Engineering a nanobody against a Bacillota eL8/eL30/eS12/Gadd45 domain protein

The surface covered by the nanobody was a largely helical patch, formed by segments from near both ends of the target chain, where hydrophobic side chains lay among polar and basic ones. The target was a ribosomal protein eL8/eL30/eS12/Gadd45 domain-containing protein from Bacillota.

Target sequence: MNAMLNFLGLANRARKVISGEETVIKRIQRNGVELLIIAEDTSEQTKKMFIDKCSYYNVKYKVLFSKACLGNAIGKSPRSACAITDKGFAKKLLSMIEENYGGGAHE

Starting nanobody: QVQLVESGGGLVQPGGSLRLSCAASGFTFSDSIMNWYRQVPGQGLEWVTSILDDGEPFYADSVKGRFTVSRDNPKSTVSLQMNSLKPEDTGVYYCMALVLTPGATEHWGQGTQVTVSS

In silico complex, binder last:
Amino acid sequence: MNAMLNFLGLANRARKVISGEETVIKRIQRNGVELLIIAEDTSEQTKKMFIDKCSYYNVKYKVLFSKACLGNAIGKSPRSACAITDKGFAKKLLSMIEENYGGGAHE
Amino acid sequence: QVQLVESGGGLVQPGGSLRLSCAASGFTFSDSIMNWYRQVPGQGLEWVTSILDDGEPFYADSVKGRFTVSRDNPKSTVSLQMNSLKPEDTGVYYCMALVLTPGATEHWGQGTQVTVSS
Repeated sequence: MNAMLNFLGLANRARKVISGEETVIKRIQRNGVELLIIAEDTSEQTKKMFIDKCSYYNVKYKVLFSKACLGNAIGKSPRSACAITDKGFAKKLLSMIEENYGGGAHE
Repeated sequence: QVQLVESGGGLVQPGGSLRLSCAASGFTFSDSIMNWYRQVPGQGLEWVTSILDDGEPFYADSVKGRFTVSRDNPKSTVSLQMNSLKPEDTGVYYCMALVLTPGATEHWGQGTQVTVSS
């Protein structure tokens, strides 16, 4: 878990992470998101909205971590979601998630 | 006792080349993501490049096409070939290791000075 959040922080320092509901949705719509991490404690309405957008635009997503953890990993206040915008960083984070959660995590 | 020692910095004219090296010890090098950052005068620390444990490289837009990162896991080294250098590339270049063990840790070298000036 610490390794995944530390890697998310690295990706953010590389300017490959965006957050903020409106910003993330606009970026998804422009095919600019490679992986969306949705916080587990995000409201069910907001989770459904993110998941529906990801499904429509064929964007991979995972429901993982708390809003506080996501915010802290990128040096910001709590975040409902973090979007990884780089294919390589997204691929590596996905592989780390599969190693820790057995390769079925999409919640 | 993790150690990262950068070398290869120096003074070079615009358009010139330098090759930086970072020698690593004290951890399993193949289980790390290696990074170069630079401290540019008057600015904060700037990410330059990363190379994953499997060798996949990533570059800041400002250096793409000019810089090439590589790693030699048997020798526990990461290198940065810098071509077509510009005055704005001037700064102190730091090697950083993100070690992917449980409780992932960041380790920094002491830096090497690169100066691009006519």

At the outset, the binder's I33 in CDR1 rested on target F7, and framework W47 on target A14. In CDR2, L52 lay against target K92, D53 formed a salt bridge with that lysine, and F58 covered target G88 and F89. In CDR3, L98 met target N6, A104 touched target A3 and N6 and made a backbone hydrogen bond to the latter, and E106 paired with target R13.

Every structure and effect on binding described here came from computation, not experiment. Each mutant was built on the best design so far, the incumbent, and its changes were kept only if it surpassed that design.

1. With L52->F in CDR2 and V99->L in CDR3, predicted affinity rose, and both changes were kept. L52 had reached only target K92, whereas phenylalanine also lay against F7 and F89, joining the target's aromatic rings. Position 99 made no steady contact with either side chain. F52 was therefore the likelier source of the gain, although neither change was tested alone.

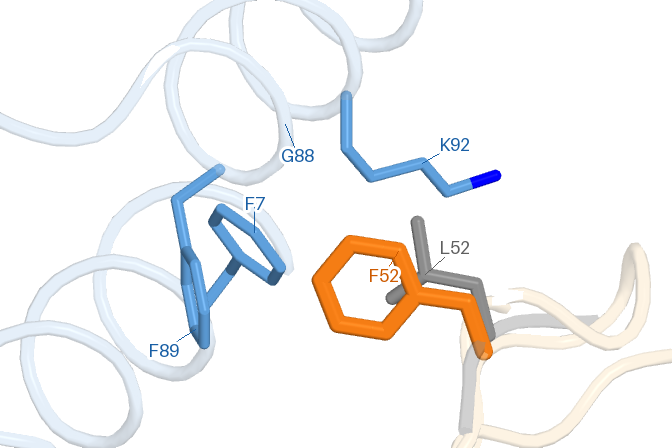
L52->F beside target F7, G88, F89 and K92, with the old side chain gray, the new one orange and target residues blue. Only one of the repeated predictions is pictured each time, with dashes for its possible hydrogen bonds; the text follows the consensus of the predictions, so the two can differ.

2. The CDR3 mutant carrying L100->I and E106->D was predicted to bind far worse. It could not be placed reliably on the target. L100 had only grazed target K92 and M96, while E106 had formed the salt bridge to R13. The shorter aspartate may have failed to reach that arginine, or the beta-branched isoleucine may have disturbed the loop.

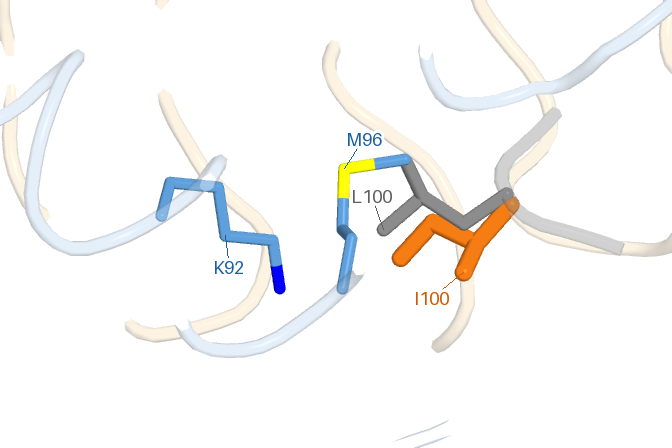
L100->I near target K92 and M96, superimposed on the earlier pose.

3. Combining F58->M with L98->V made the modelled interaction much weaker. No dependable binding mode emerged. In the incumbent, F58 covered target G88 and F89, and L98 now met N6, F7 and L10. Both replacements were hydrophobic, suggesting that shape or reach mattered at one or both sites.

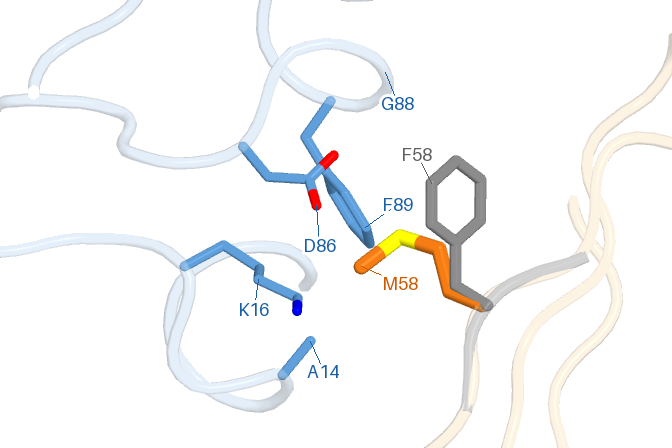
F58->M near target D86, G88 and F89, superimposed on the earlier pose.

4. On its own, F58->K underperformed badly in silico. The model no longer settled on a convincing complex. A glycine such as target G88 leaves the helix backbone exposed for a flat ring to lie against, and a flexible, charged lysine was probably a poor substitute.

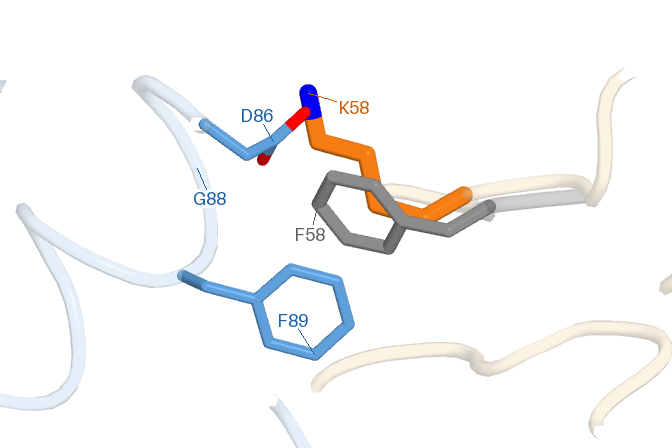
F58->K beside target D86, G88 and F89.

5. D31->R in CDR1 and G103->N in CDR3 together strengthened the modelled interaction, giving a new incumbent. Position 31 had no steady target contact before or after, and position 103 merely exchanged a light touch on target M1 for one on N2. The contacts did not explain the gain.

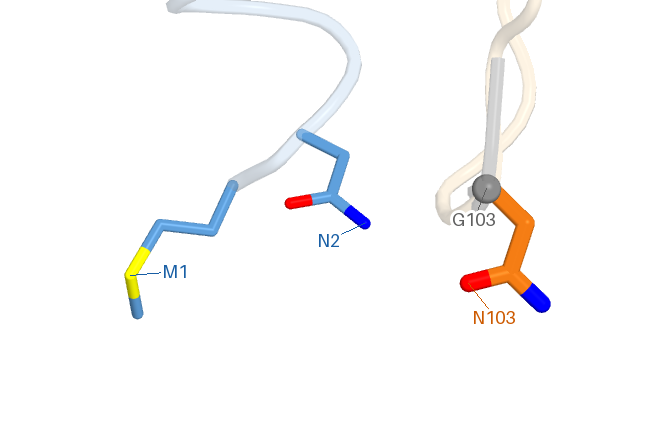
G103->N near target M1 and N2.

6. Predicted affinity fell sharply with T101->D in CDR3. Threonine had only brushed target A3, yet the mutant's position on the target became uncertain. So marginal a contact hardly accounted for the loss; the added charge or an altered loop conformation may have been responsible.

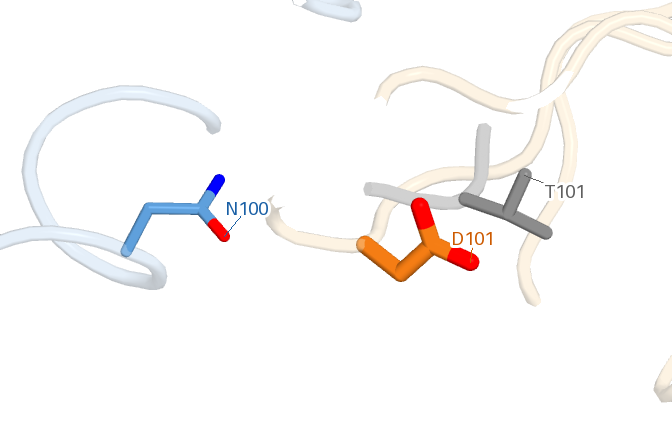
T101->D shown with target N100.

7. The L98->F mutant was predicted to bind better and became the incumbent. This CDR3 position contacted target N6, F7 and L10 both before and after. The larger ring presumably filled the space against the same helix more completely, improving the fit without finding new partners.

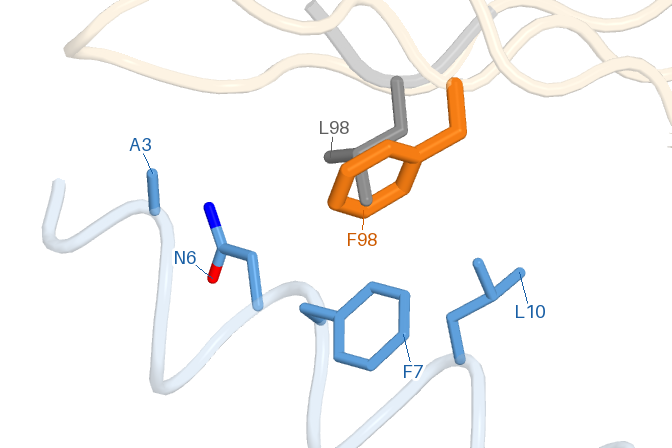
L98->F beside target A3, N6, F7 and L10.

8. Pairing S50->D in CDR2 with A104->M in CDR3 greatly weakened the modelled interaction. The nanobody adopted a different pose. Position 50, formerly at the fringe of target F89, now made a salt bridge with R13. Position 104 gave up target A3 and its backbone hydrogen bond to N6, and lay against F7, F89 and K92 instead. These plausible new contacts evidently did not compensate for the arrangement they replaced.

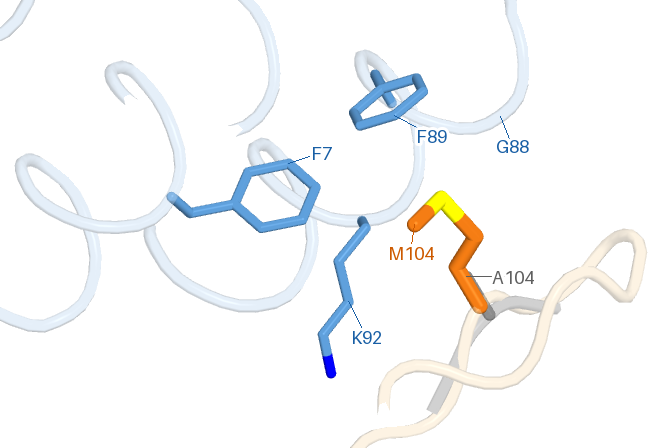
A104->M with target F7, G88, F89 and K92, the old binder superimposed on the new pose.

9. The reversion F98->L, together with N103->Y, underperformed in silico. Leucine retained target N6 and F7 but lost L10, and tyrosine skimmed only M1, where asparagine had skimmed M1 and N6. Elsewhere, binder I33 lost target L10, and binder F58 lost target D86. Looser packing without the ring at 98 was a reasonable explanation, though the tyrosine may have contributed.

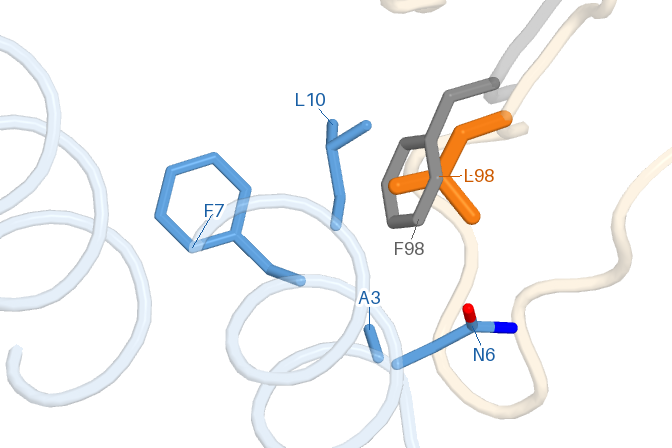
F98->L beside target A3, N6, F7 and L10.

10. With N35->Y in CDR1 and L100->I, the nanobody was predicted to bind much worse. No reliable complex was obtained. N35 had been at the edge of target L10, and L100 at the edge of K92. Tyrosine may have been too bulky, but L100->I had also appeared in mutant 2 and could have harmed both.

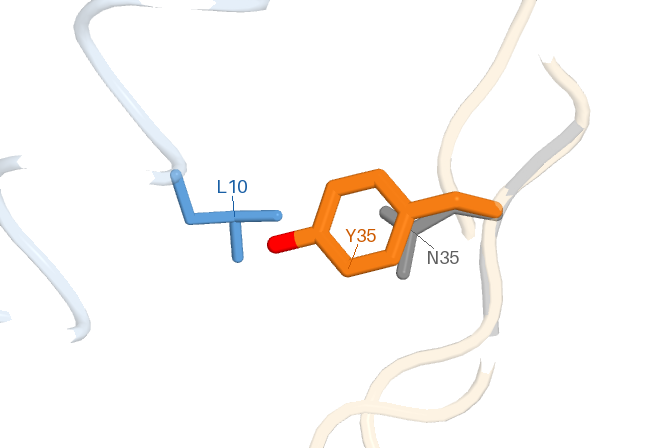
N35->Y near target L10, superimposed on the earlier pose.

11. I33->M and E106->V brought a steep fall in predicted affinity. The binding mode was left unresolved. I33 had rested on target F7 and L10, where flexible methionine might have fitted less well, and valine could not replace the salt bridge to target R13. Both mutants lacking E106 had now fared badly, although each carried a second change.

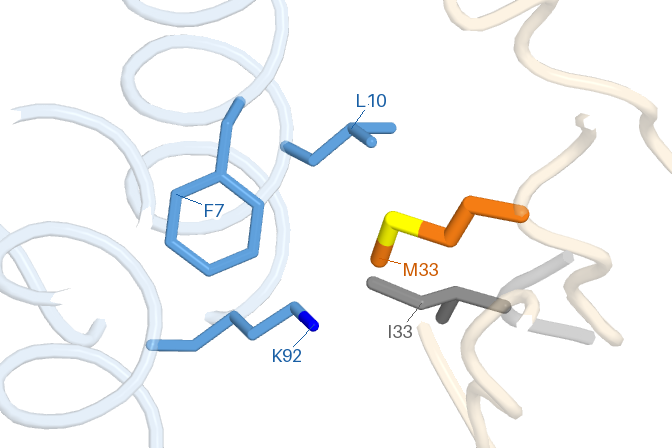
I33->M beside target F7, L10 and K92.

12. The modelled interaction got weaker when F98->L was combined with T101->S. Leucine still met target N6, F7 and L10, and serine brushed A3 as threonine had, but binder F58 lost target D86. The result agreed with mutant 7, where phenylalanine had surpassed leucine against the same partners.

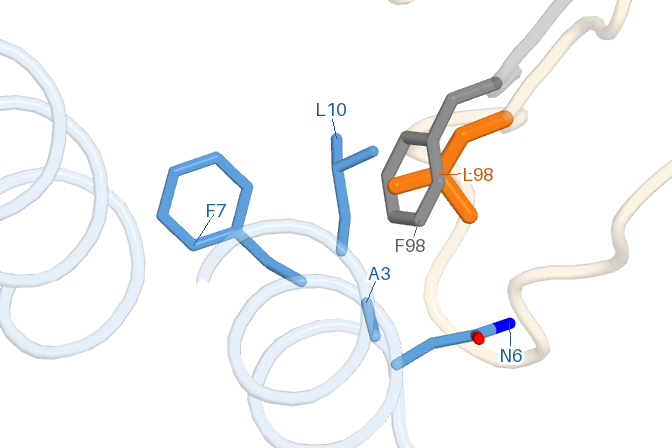
F98->L with target A3, N6, F7 and L10.

13. A mutant bearing F98->L and N103->D underperformed severely in silico. The pose shifted, position 98 lost target L10, and position 103 lost its faint contacts with M1 and N6. Binder N35 settled against target L10, while binder F58 parted from target D86. The drop exceeded those of the other reversions, hinting that an acid suited this stretch of CDR3 poorly, as at position 101.

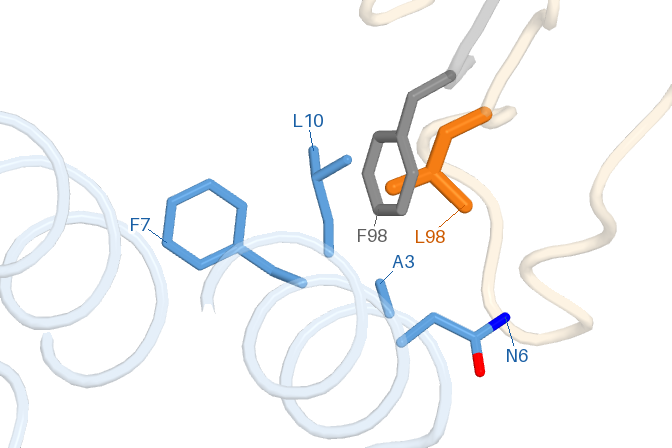
F98->L shown against target A3, N6, F7 and L10.

14. Predicted affinity fell far below the incumbent's with N35->R and F98->A. The model found no trustworthy placement. Alanine removed the ring that had covered target N6, F7 and L10, while arginine put a long, charged side chain where N35 had just reached the hydrophobic L10. Either change could have been enough.

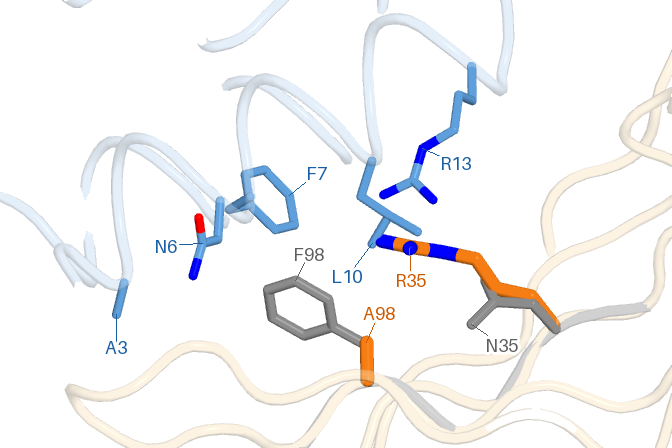
N35->R and F98->A near target N6, F7, L10 and R13, superimposed on the earlier pose.

15. N103->W left predicted affinity essentially unchanged, so asparagine was retained. Light contacts with target M1 and N6 gave way to a backbone hydrogen bond to N6. The position apparently had room for a large side chain but gained little from it.

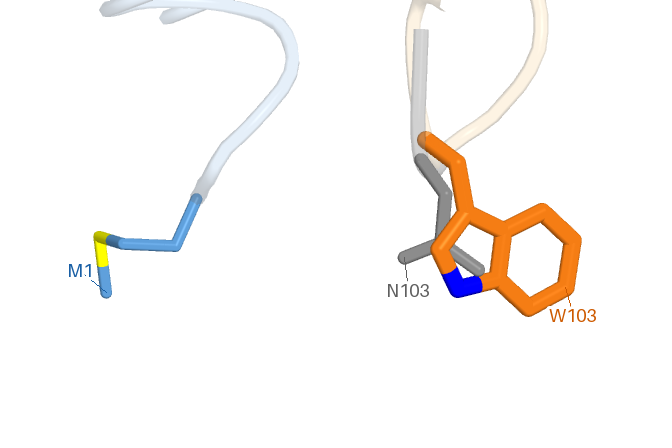
N103->W near target M1.

16. The mutant with S50->R and A104->V was predicted to bind far worse. Its orientation on the target could not be established. S50 had grazed target F89, and A104 had sat against A3 while its backbone bonded to N6. Both replacements were larger, as in mutant 8, so crowding at either site was a possible cause.

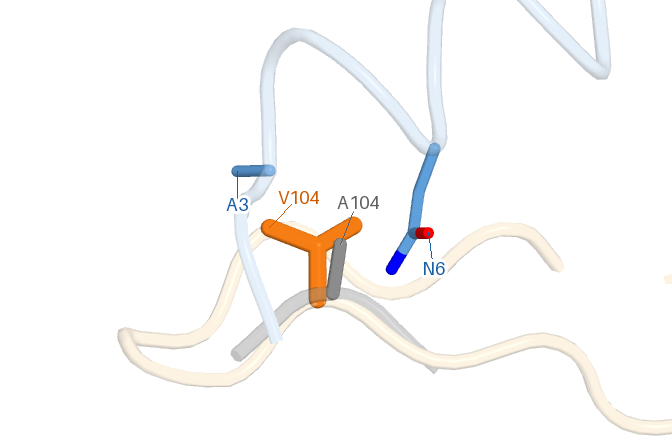
A104->V near target A3 and N6, superimposed on the earlier pose.

17. After F52->H, the modelled interaction became much weaker. Phenylalanine had spanned target F7, F89 and K92, whereas histidine kept only F89. The smaller, more polar ring probably matched the target's aromatic pair and the hydrocarbon stem of its lysine less well.

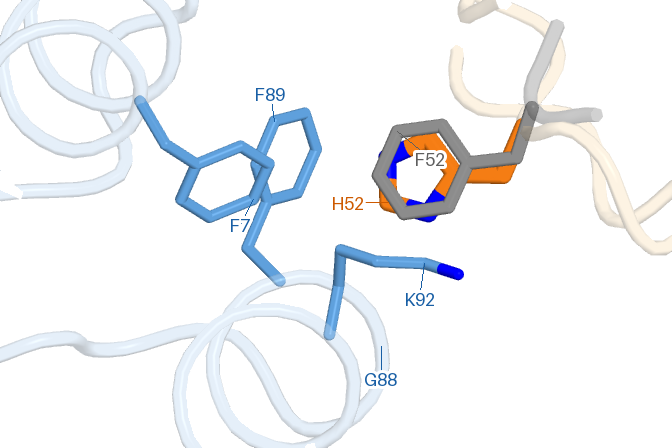
F52->H beside target F7, G88, F89 and K92.

The best design overall was mutant 7, which carried D31->R, L52->F, L98->F, V99->L and G103->N. It was predicted to bind far better than the starting nanobody, and its interface was modelled with confidence.

Final nanobody: QVQLVESGGGLVQPGGSLRLSCAASGFTFSRSIMNWYRQVPGQGLEWVTSIFDDGEPFYADSVKGRFTVSRDNPKSTVSLQMNSLKPEDTGVYYCMAFLLTPNATEHWGQGTQVTVSS

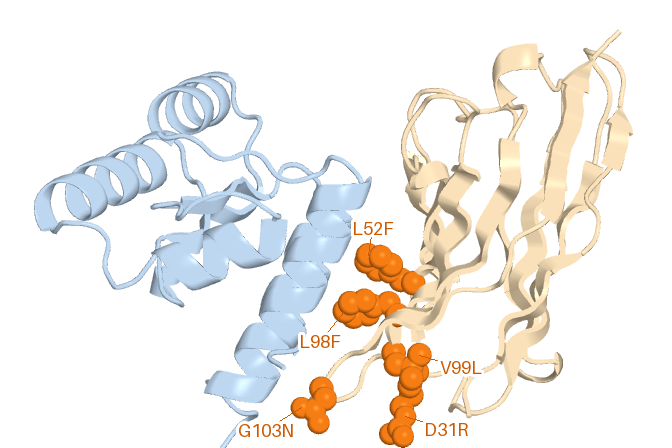
The final complex, with the target pale blue, the binder pale orange and side chains that differ from the start as orange spheres.

Against this target, the predictions favored three phenylalanines on the binder: F52 across target F7, F89 and K92; F58 over target D86, G88 and F89; and F98 along target N6, F7 and L10. Each was supported by a single-change comparison. Binder I33 on target F7 and L10, and binder W47 on target A14 and K16, completed the packing. Binder acids D53 and E106 paired with target K92 and R13, respectively, and the small A104 lay against target A3 with its backbone bonded to N6. These supporting positions were never changed alone, so their individual worth remained uncertain.

The predictions disfavored smaller or more polar replacements for the three rings, and aspartate at binder position 101 and probably 103. On the weaker evidence of paired changes, they also favored keeping I33, L100 and E106 and avoiding larger side chains at positions 35, 50 and 104.